# Editing a minibinder against an SRPBCC family protein

The target was an SRPBCC family protein from Actinomycetota.

Target sequence: MAQILETVEIHAPAEQVWALVGDPGRIGEWVPALAGSTLHDDYRACTTQEGAKIVERILDHSDEEHYYIYEIASSPLPLRLYRSWLSVQGHGDHSHVSWEAEFEAESPDLEPELTAKFSEIYREGLETLRHRVEVAAAA

Starting binder sequence: SPDEELYERFRARLRAAYERYRANGYPEDLNAEVRRFFRESYFILLGRSRRLARRIFRFFAEIMYGNR

The two are predicted to dock like this:
């Protein structure tokens, strides 16, 4: 099973960061690889910039602990399992955001390429999140 | 309760894994082990008690992120 871990430091208190990242339906607003996202009950529907449709199920969402965890329910990607979570840890006026995943590809031979792809998506998303939150905090 | 006892066993296992990770200078393979034990514990607890699942998440976050 492959693993992904990406982190970013954001110069803002955890509550400000969580206001955006902690709303699962808004993920398309800060992840460059996504063209859009919506949330209906436990299910998040994402569309990639290439037009692919991904449906995700939110397994748990805690505003008190600043995390949510989800799995891919449907996607065109060659995955048997994909679970992921986002979390925010605050330290006064700074925060760390962690975006982690574990997955099993339909073939183990695909896992290095998929790991690199997801890691880049996560890294770029977290950097965009940082920028948006820090710009909003400065206003 | 049986769920509280399970939680305490998982917490102890997770702490022991973290202490090995720390004691060996934070190598990547032991980081992965801590995270694997956390995930196993979290999903088992989520099927029994959402409260205890959130509690083991909080403990994991405290040891991995909270004192830096």
């Amino acid at each position: 099973m492959a693993q992904i871990l990406e982190t970013v430091e954001i110069h803002a208190p955890a509550e400000q960061v969580w206001a955006l990242v902690g709303d699962p339906g808004r993920i398309g607003e800060w992840v460059p690889a996504l063209a859009g996202s919506t949330l209906h009950d436990d299910y998040r529907a994402c569309t990639t910039q290439e037009g692919a449709k991904i449906v995700e199920r939110i397994l748990d969402h805690s505003d008190e602990e600043h995390y949510y965890i989800y799995e891919i329910a449907s996607s065109p990607l060659p995955l048997r399992l994909y679970r992921s979570w986002l979390s925010v840890q605050g330290h006064g006026d700074h925060s760390h955001v962690s975006w982690e995943a574990e997955f099993e590809a339909e073939s183990p031979d695909l896992e290095p390429e998929l790991t690199a792809k997801f890691s880049e998506i996560y890294r770029e998303g977290l950097e965009t999140l940082r920028h948006r939150v820090e710009v909003a905090a400065a206003a | 309760s049986p769920d509280e006892e399970l939680y305490e066993r998982f917490r102890a296992r997770l702490r022991a894994a973290y202490e090995r990770y720390r004691a060996n200078g934070y190598p990547e393979d032991l980081n992965a082990e801590v995270r694997r034990f956390f995930r196993e514990s979290y999903f088992i607890l989520l099927g029994r008690s959402r409260r205890l699942a959130r509690r083991i998440f909080r403990f994991f976050a405290e040891i991995m992120y909270g004192n830096r």

All complexes were modelled, so structures and binding outcomes alike are predictions rather than measurements.

## Step 1: F43L

Introducing F43L into the binder greatly raised its predicted affinity. On binder helix 2, the phenylalanine had rested against target I69 and R83, whereas the leucine lay against R83 and W85. The smaller hydrophobic side chain may have fitted these target strands more easily than a rigid ring, although the contacts alone did not explain the size of the gain. This variant became the template, the design on which the next edit was made.

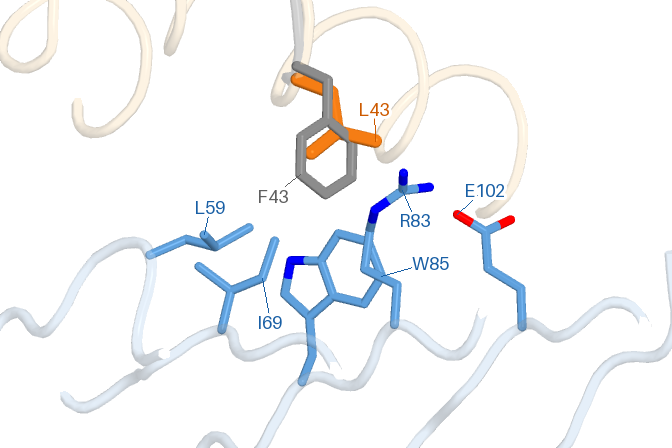
F43L near target I69, R83 and W85, with the old side chain in gray, the new one in orange and target residues in blue. These views use one predicted model apiece and draw its polar contacts as dashes; the discussion ignores those that don't recur across predictions.

## Step 2: L43M

The L43M variant, set against the template, was a stronger predicted binder. Methionine kept the contacts with target R83 and W85 and regained the one with I69. Its flexible, unbranched chain probably let it span a patch that phenylalanine and leucine had each covered only in part. M43 was carried forward.

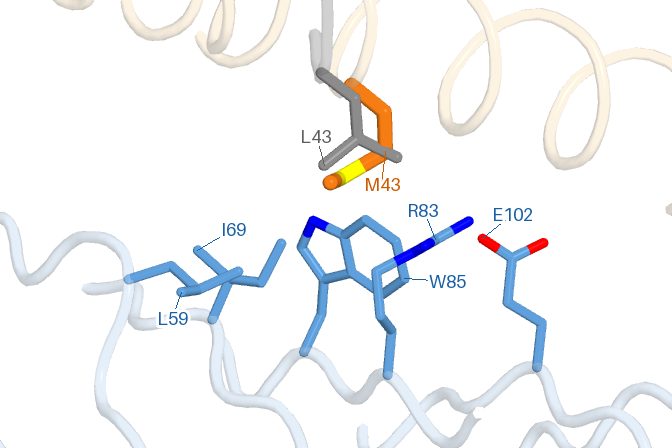
L43M beside target I69, R83 and W85.

## Step 3: R54Y

For R54Y, the prediction was a large loss of binding. On binder helix 3, R54 had formed a salt bridge with target D60 and lain against S62 and Y67. The variant could not be placed reliably on the target, so its contacts were unknown. Losing the positive charge and adding a stiff ring could both have contributed. The template kept R54.

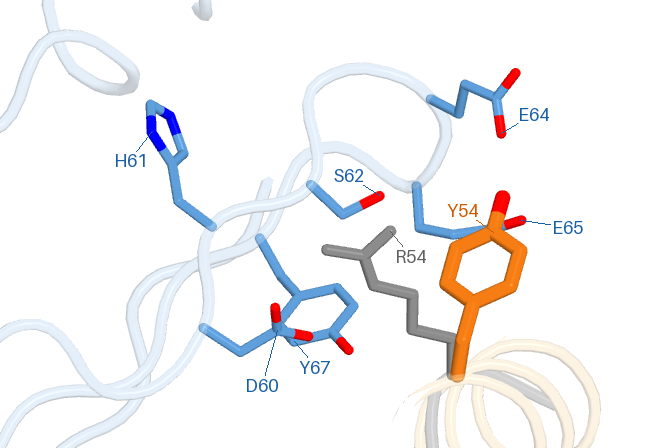
R54Y laid onto the template's pose, near target D60, S62 and Y67.

## Step 4: A61N

Introducing A61N into binder helix 3 raised the computed affinity. The alanine had only grazed target Q89, and the asparagine made similarly marginal contact with Q89 and E65. An amide may have suited these polar neighbours better than a methyl group, but no firm new interaction accounted for the gain. N61 joined M43 in the template.

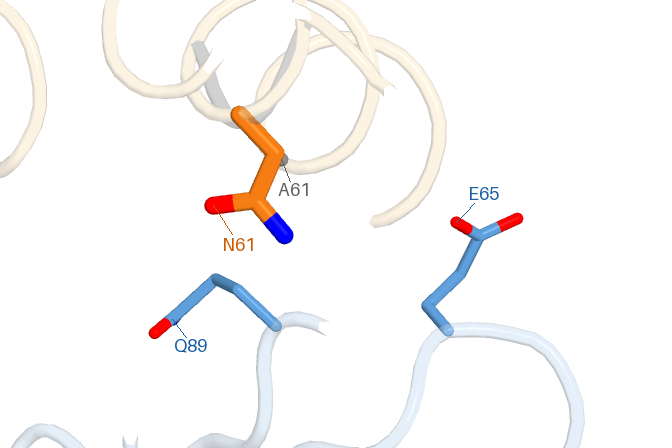
A61N with target E65 and Q89.

## Step 5: M43E

The M43E variant was a far weaker predicted binder than the template. Glutamate stayed against target R83 and formed a salt bridge with it, but gave up methionine's contacts with I69 and W85. The new charge pair apparently could not repay the loss of hydrophobic packing, and M43 stayed.

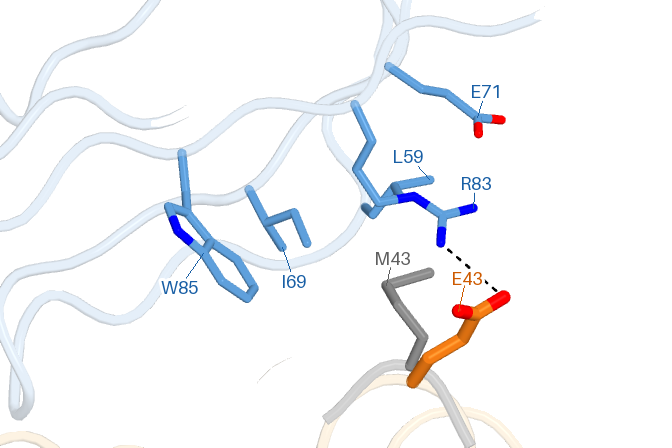
M43E among target I69, E71, R83 and W85.

## Step 6: R50Q

With R50Q, the modelled result was reduced binding. R50, on binder helix 3, had made a salt bridge with target D60 and a hydrogen bond to the backbone of L59. Glutamine still touched D60 and hydrogen-bonded to it, but lost the charge pairing and the backbone bond. Binder R39 also stopped packing against target Q3. A neutral amide seemed only a partial substitute for arginine, and the edit was dropped.

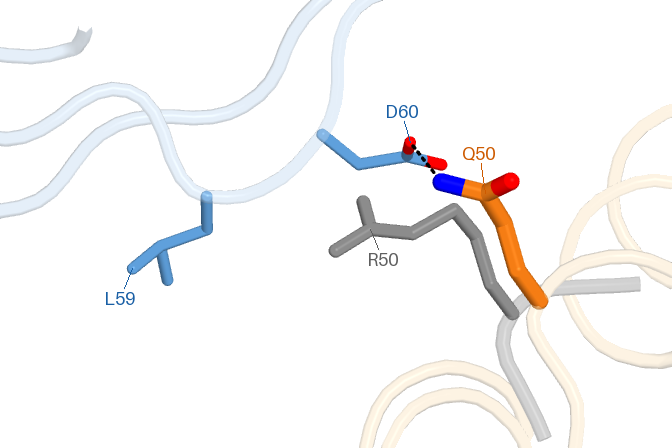
R50Q beside target L59 and D60.

## Step 7: R54A

Introducing R54A lowered the predicted affinity. In this template, the arginine had paired with target D60, hydrogen-bonded to the H61 backbone and packed against S62 and Y67. Alanine merely brushed target E65 and Y67. Elsewhere, binder N61 settled against target Q89, while binder R39 and R50 lost their packing against target Q3 and D60, respectively. Because alanine added no bulk, the result suggested that the arginine's own interactions mattered. R54 was retained.

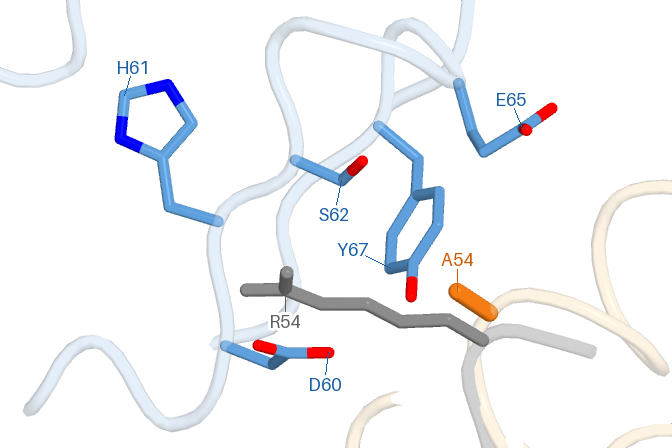
R54A near target D60, H61, S62, E65 and Y67.

## Step 8: A53E

The A53E variant was predicted to bind far more weakly than the template. A53, on binder helix 3, had made only glancing contact with target Y67, and the variant yielded no dependable binding arrangement. A larger, charged side chain may have crowded the interface or been repelled by target D60, but neither explanation could be checked. The alanine remained.

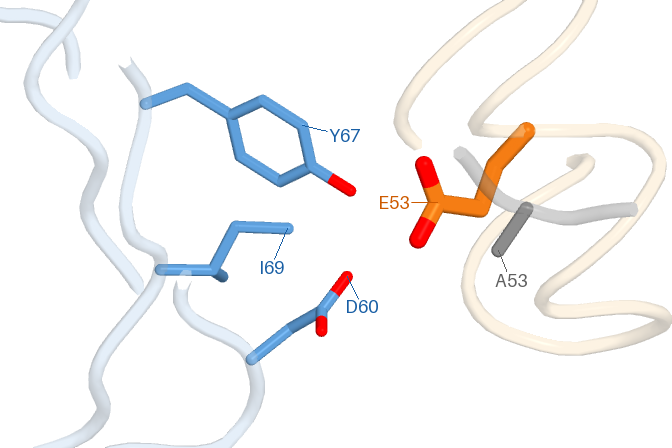
A53E with target D60, Y67 and I69.

## Step 9: R54S

For R54S, the computed outcome was a steep fall in binding. Like alanine, serine scarcely reached target E65 and Y67 and lost the arginine's interactions with D60, H61 and S62. A short polar group evidently could not replace a long, charged one, though the contacts did not show why serine cost more than alanine. The template was unchanged.

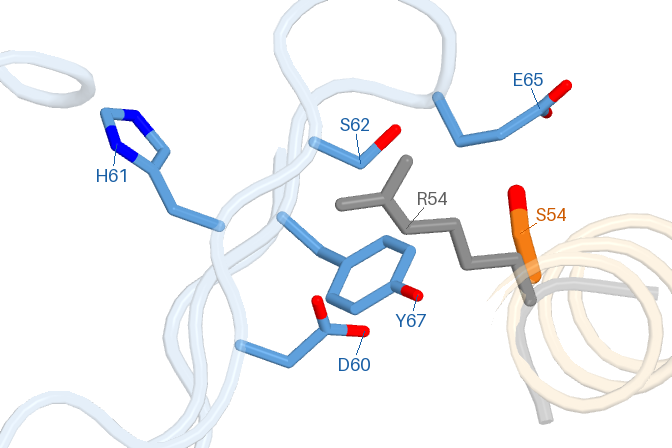
R54S near target D60, H61, S62, E65 and Y67.

## Step 10: R35L

Introducing R35L into binder helix 2 sharply lowered the expected affinity. The arginine had lain against target L5 and E100, forming a salt bridge with the latter. Leucine held no consistent contact with the target, even with the hydrophobic L5. The position appeared to need reach as well as charge, and R35 was kept.

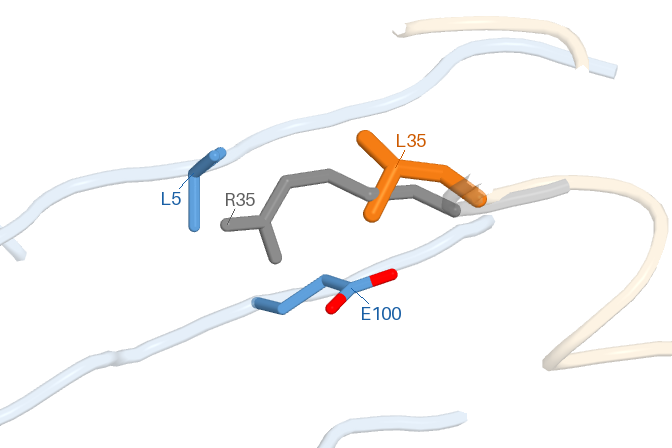
R35L with target L5 and E100.

## Step 11: Y42M

The Y42M variant, set against the template, was a roughly equivalent predicted binder. On binder helix 2, the tyrosine had hydrogen-bonded to target D60 and Y67 and packed against Y67, I69 and W85. Methionine preserved only the packing with Y67 and I69. This suggested that covering those residues mattered more than the hydrogen bonds, which often bring little net gain because they replace bonds to water. With no clear improvement, Y42 stayed.

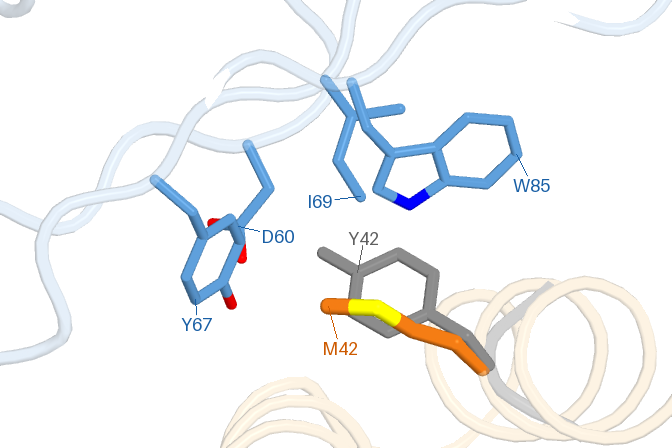
Y42M among target D60, Y67, I69 and W85.

## Step 12: F57L

With F57L, the prediction was greatly reduced binding. F57, on binder helix 3, had rested on target Y67 and S87, but leucine reached only Y67. The binder also shifted: its R39 lost packing with target Q3, and its R50 lost both packing with target D60 and the bond to the L59 backbone. The broad ring may therefore have helped seat the whole binder. The edit was discarded.

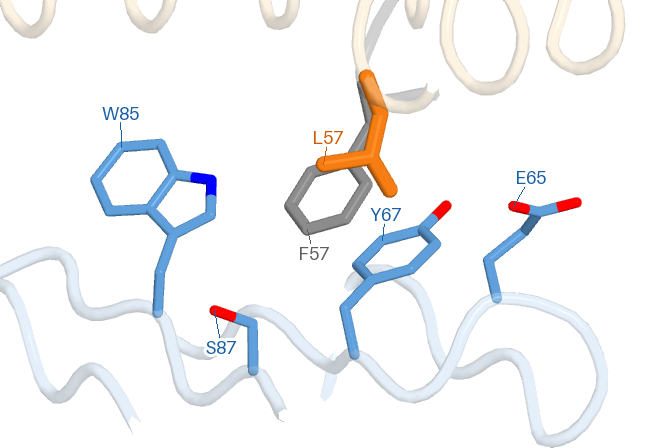
F57L beside target Y67, W85 and S87.

## Step 13: R58H

Introducing R58H into binder helix 3 lowered the modelled affinity. Both side chains packed against E65 in a target loop, but histidine made a hydrogen bond where arginine had made a salt bridge. Histidine is mostly uncharged at neutral pH, so weaker electrostatic attraction was the likely cause. The template kept R58.

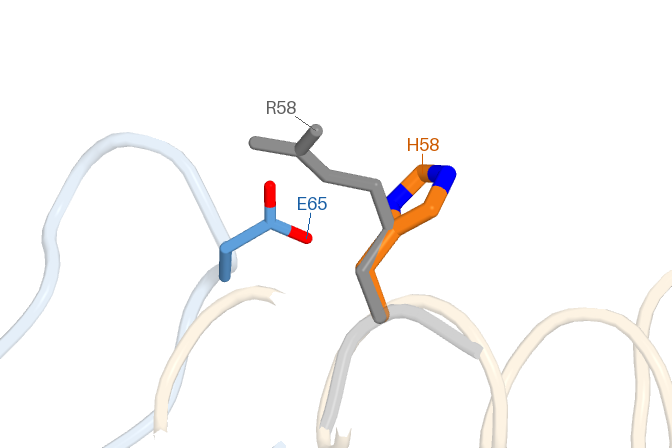
R58H beside target E65.

## Step 14: R39E

The R39E variant was a much weaker predicted binder than the template. R39, on binder helix 2, had formed salt bridges with target E100 and E102, hydrogen-bonded to Q3 and packed against Q3, W85 and E102. Glutamate still touched W85 and E102 but brought a negative charge close to both target glutamates, presumably turning attraction into repulsion. Binder M43 also lost contact with target W85. The edit was not kept.

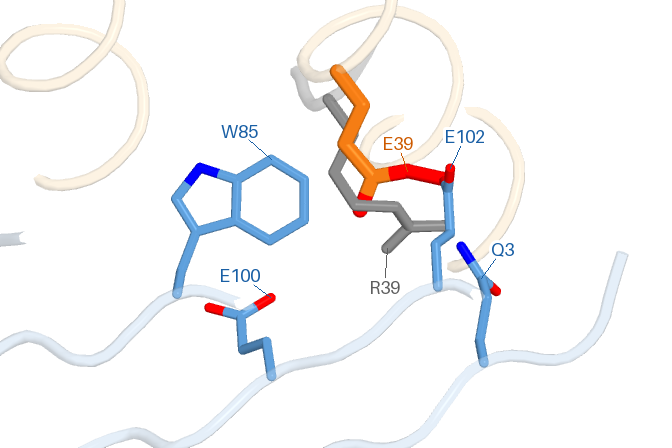
R39E among target Q3, W85, E100 and E102.

## Step 15: R54F

For R54F, the computed result was a large drop in binding. As with tyrosine, no trustworthy placement of the binder emerged. Phenylalanine's side chain could supply neither the salt bridge to target D60 nor the hydrogen bond to the H61 backbone. Small and aromatic replacements had all fared worse, pointing to a need for arginine's combination of length and charge. R54 remained.

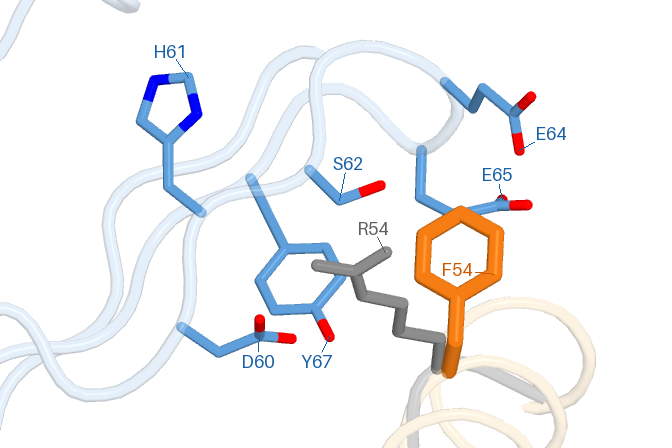
R54F laid onto the template's pose, near target D60, H61, S62 and Y67.

## Step 16: F57I

Introducing F57I greatly lowered the predicted affinity. Like leucine, isoleucine touched target Y67 but not S87. Binder N61 gained packing and a hydrogen bond with target Q89, yet binder R54 no longer lay against target S62 and Y67, nor binder R39 against target Q3. Hydrophobicity alone again seemed insufficient without the ring's size and flat shape, and F57 was retained.

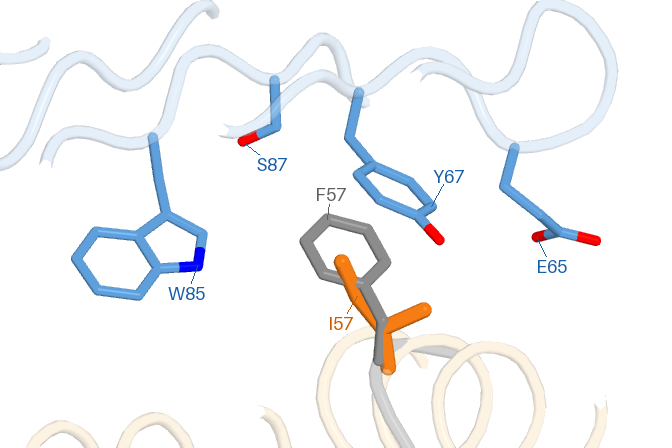
F57I beside target Y67, W85 and S87.

## The resulting design and what the predictions favored

The best design carried F43M+A61N, with methionine reached by way of leucine, and was predicted to bind far more strongly than the starting binder. Its interface was modelled with confidence.

Final binder sequence: SPDEELYERFRARLRAAYERYRANGYPEDLNAEVRRFFRESYMILLGRSRRLARRIFRFFNEIMYGNR

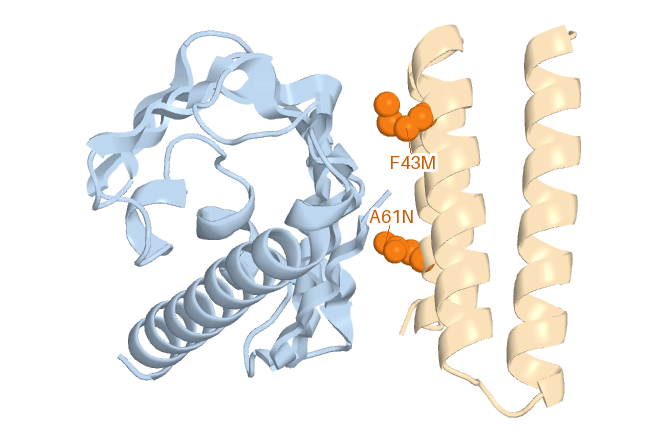
The final complex, with the target in pale blue, the binder in pale orange and the side chains changed by F43M+A61N as orange spheres.

The predictions favored a binder whose helices 2 and 3 met the target's acidic residues with long, positive side chains. Binder R35 and R39 served the target's E100 and E102 patch, binder R50 and R54 paired with target D60, and binder R58 paired with target E65. Every replacement tried at these positions weakened predicted binding, even when it offered a hydrogen bond.

Against the target strands bearing Y67, I69 and W85, the predictions favored nonpolar packing of a particular shape. Binder position 43 did best with flexible methionine, position 57 preferred phenylalanine to branched aliphatic residues, and position 42 accepted tyrosine or methionine. At the margin, asparagine was preferred to alanine at binder position 61, while binder Y65 lay against target Q89 but was never varied. The changes to avoid were removing the interface arginines, giving up the ring at binder position 57, and placing glutamate at binder position 39, 43 or 53.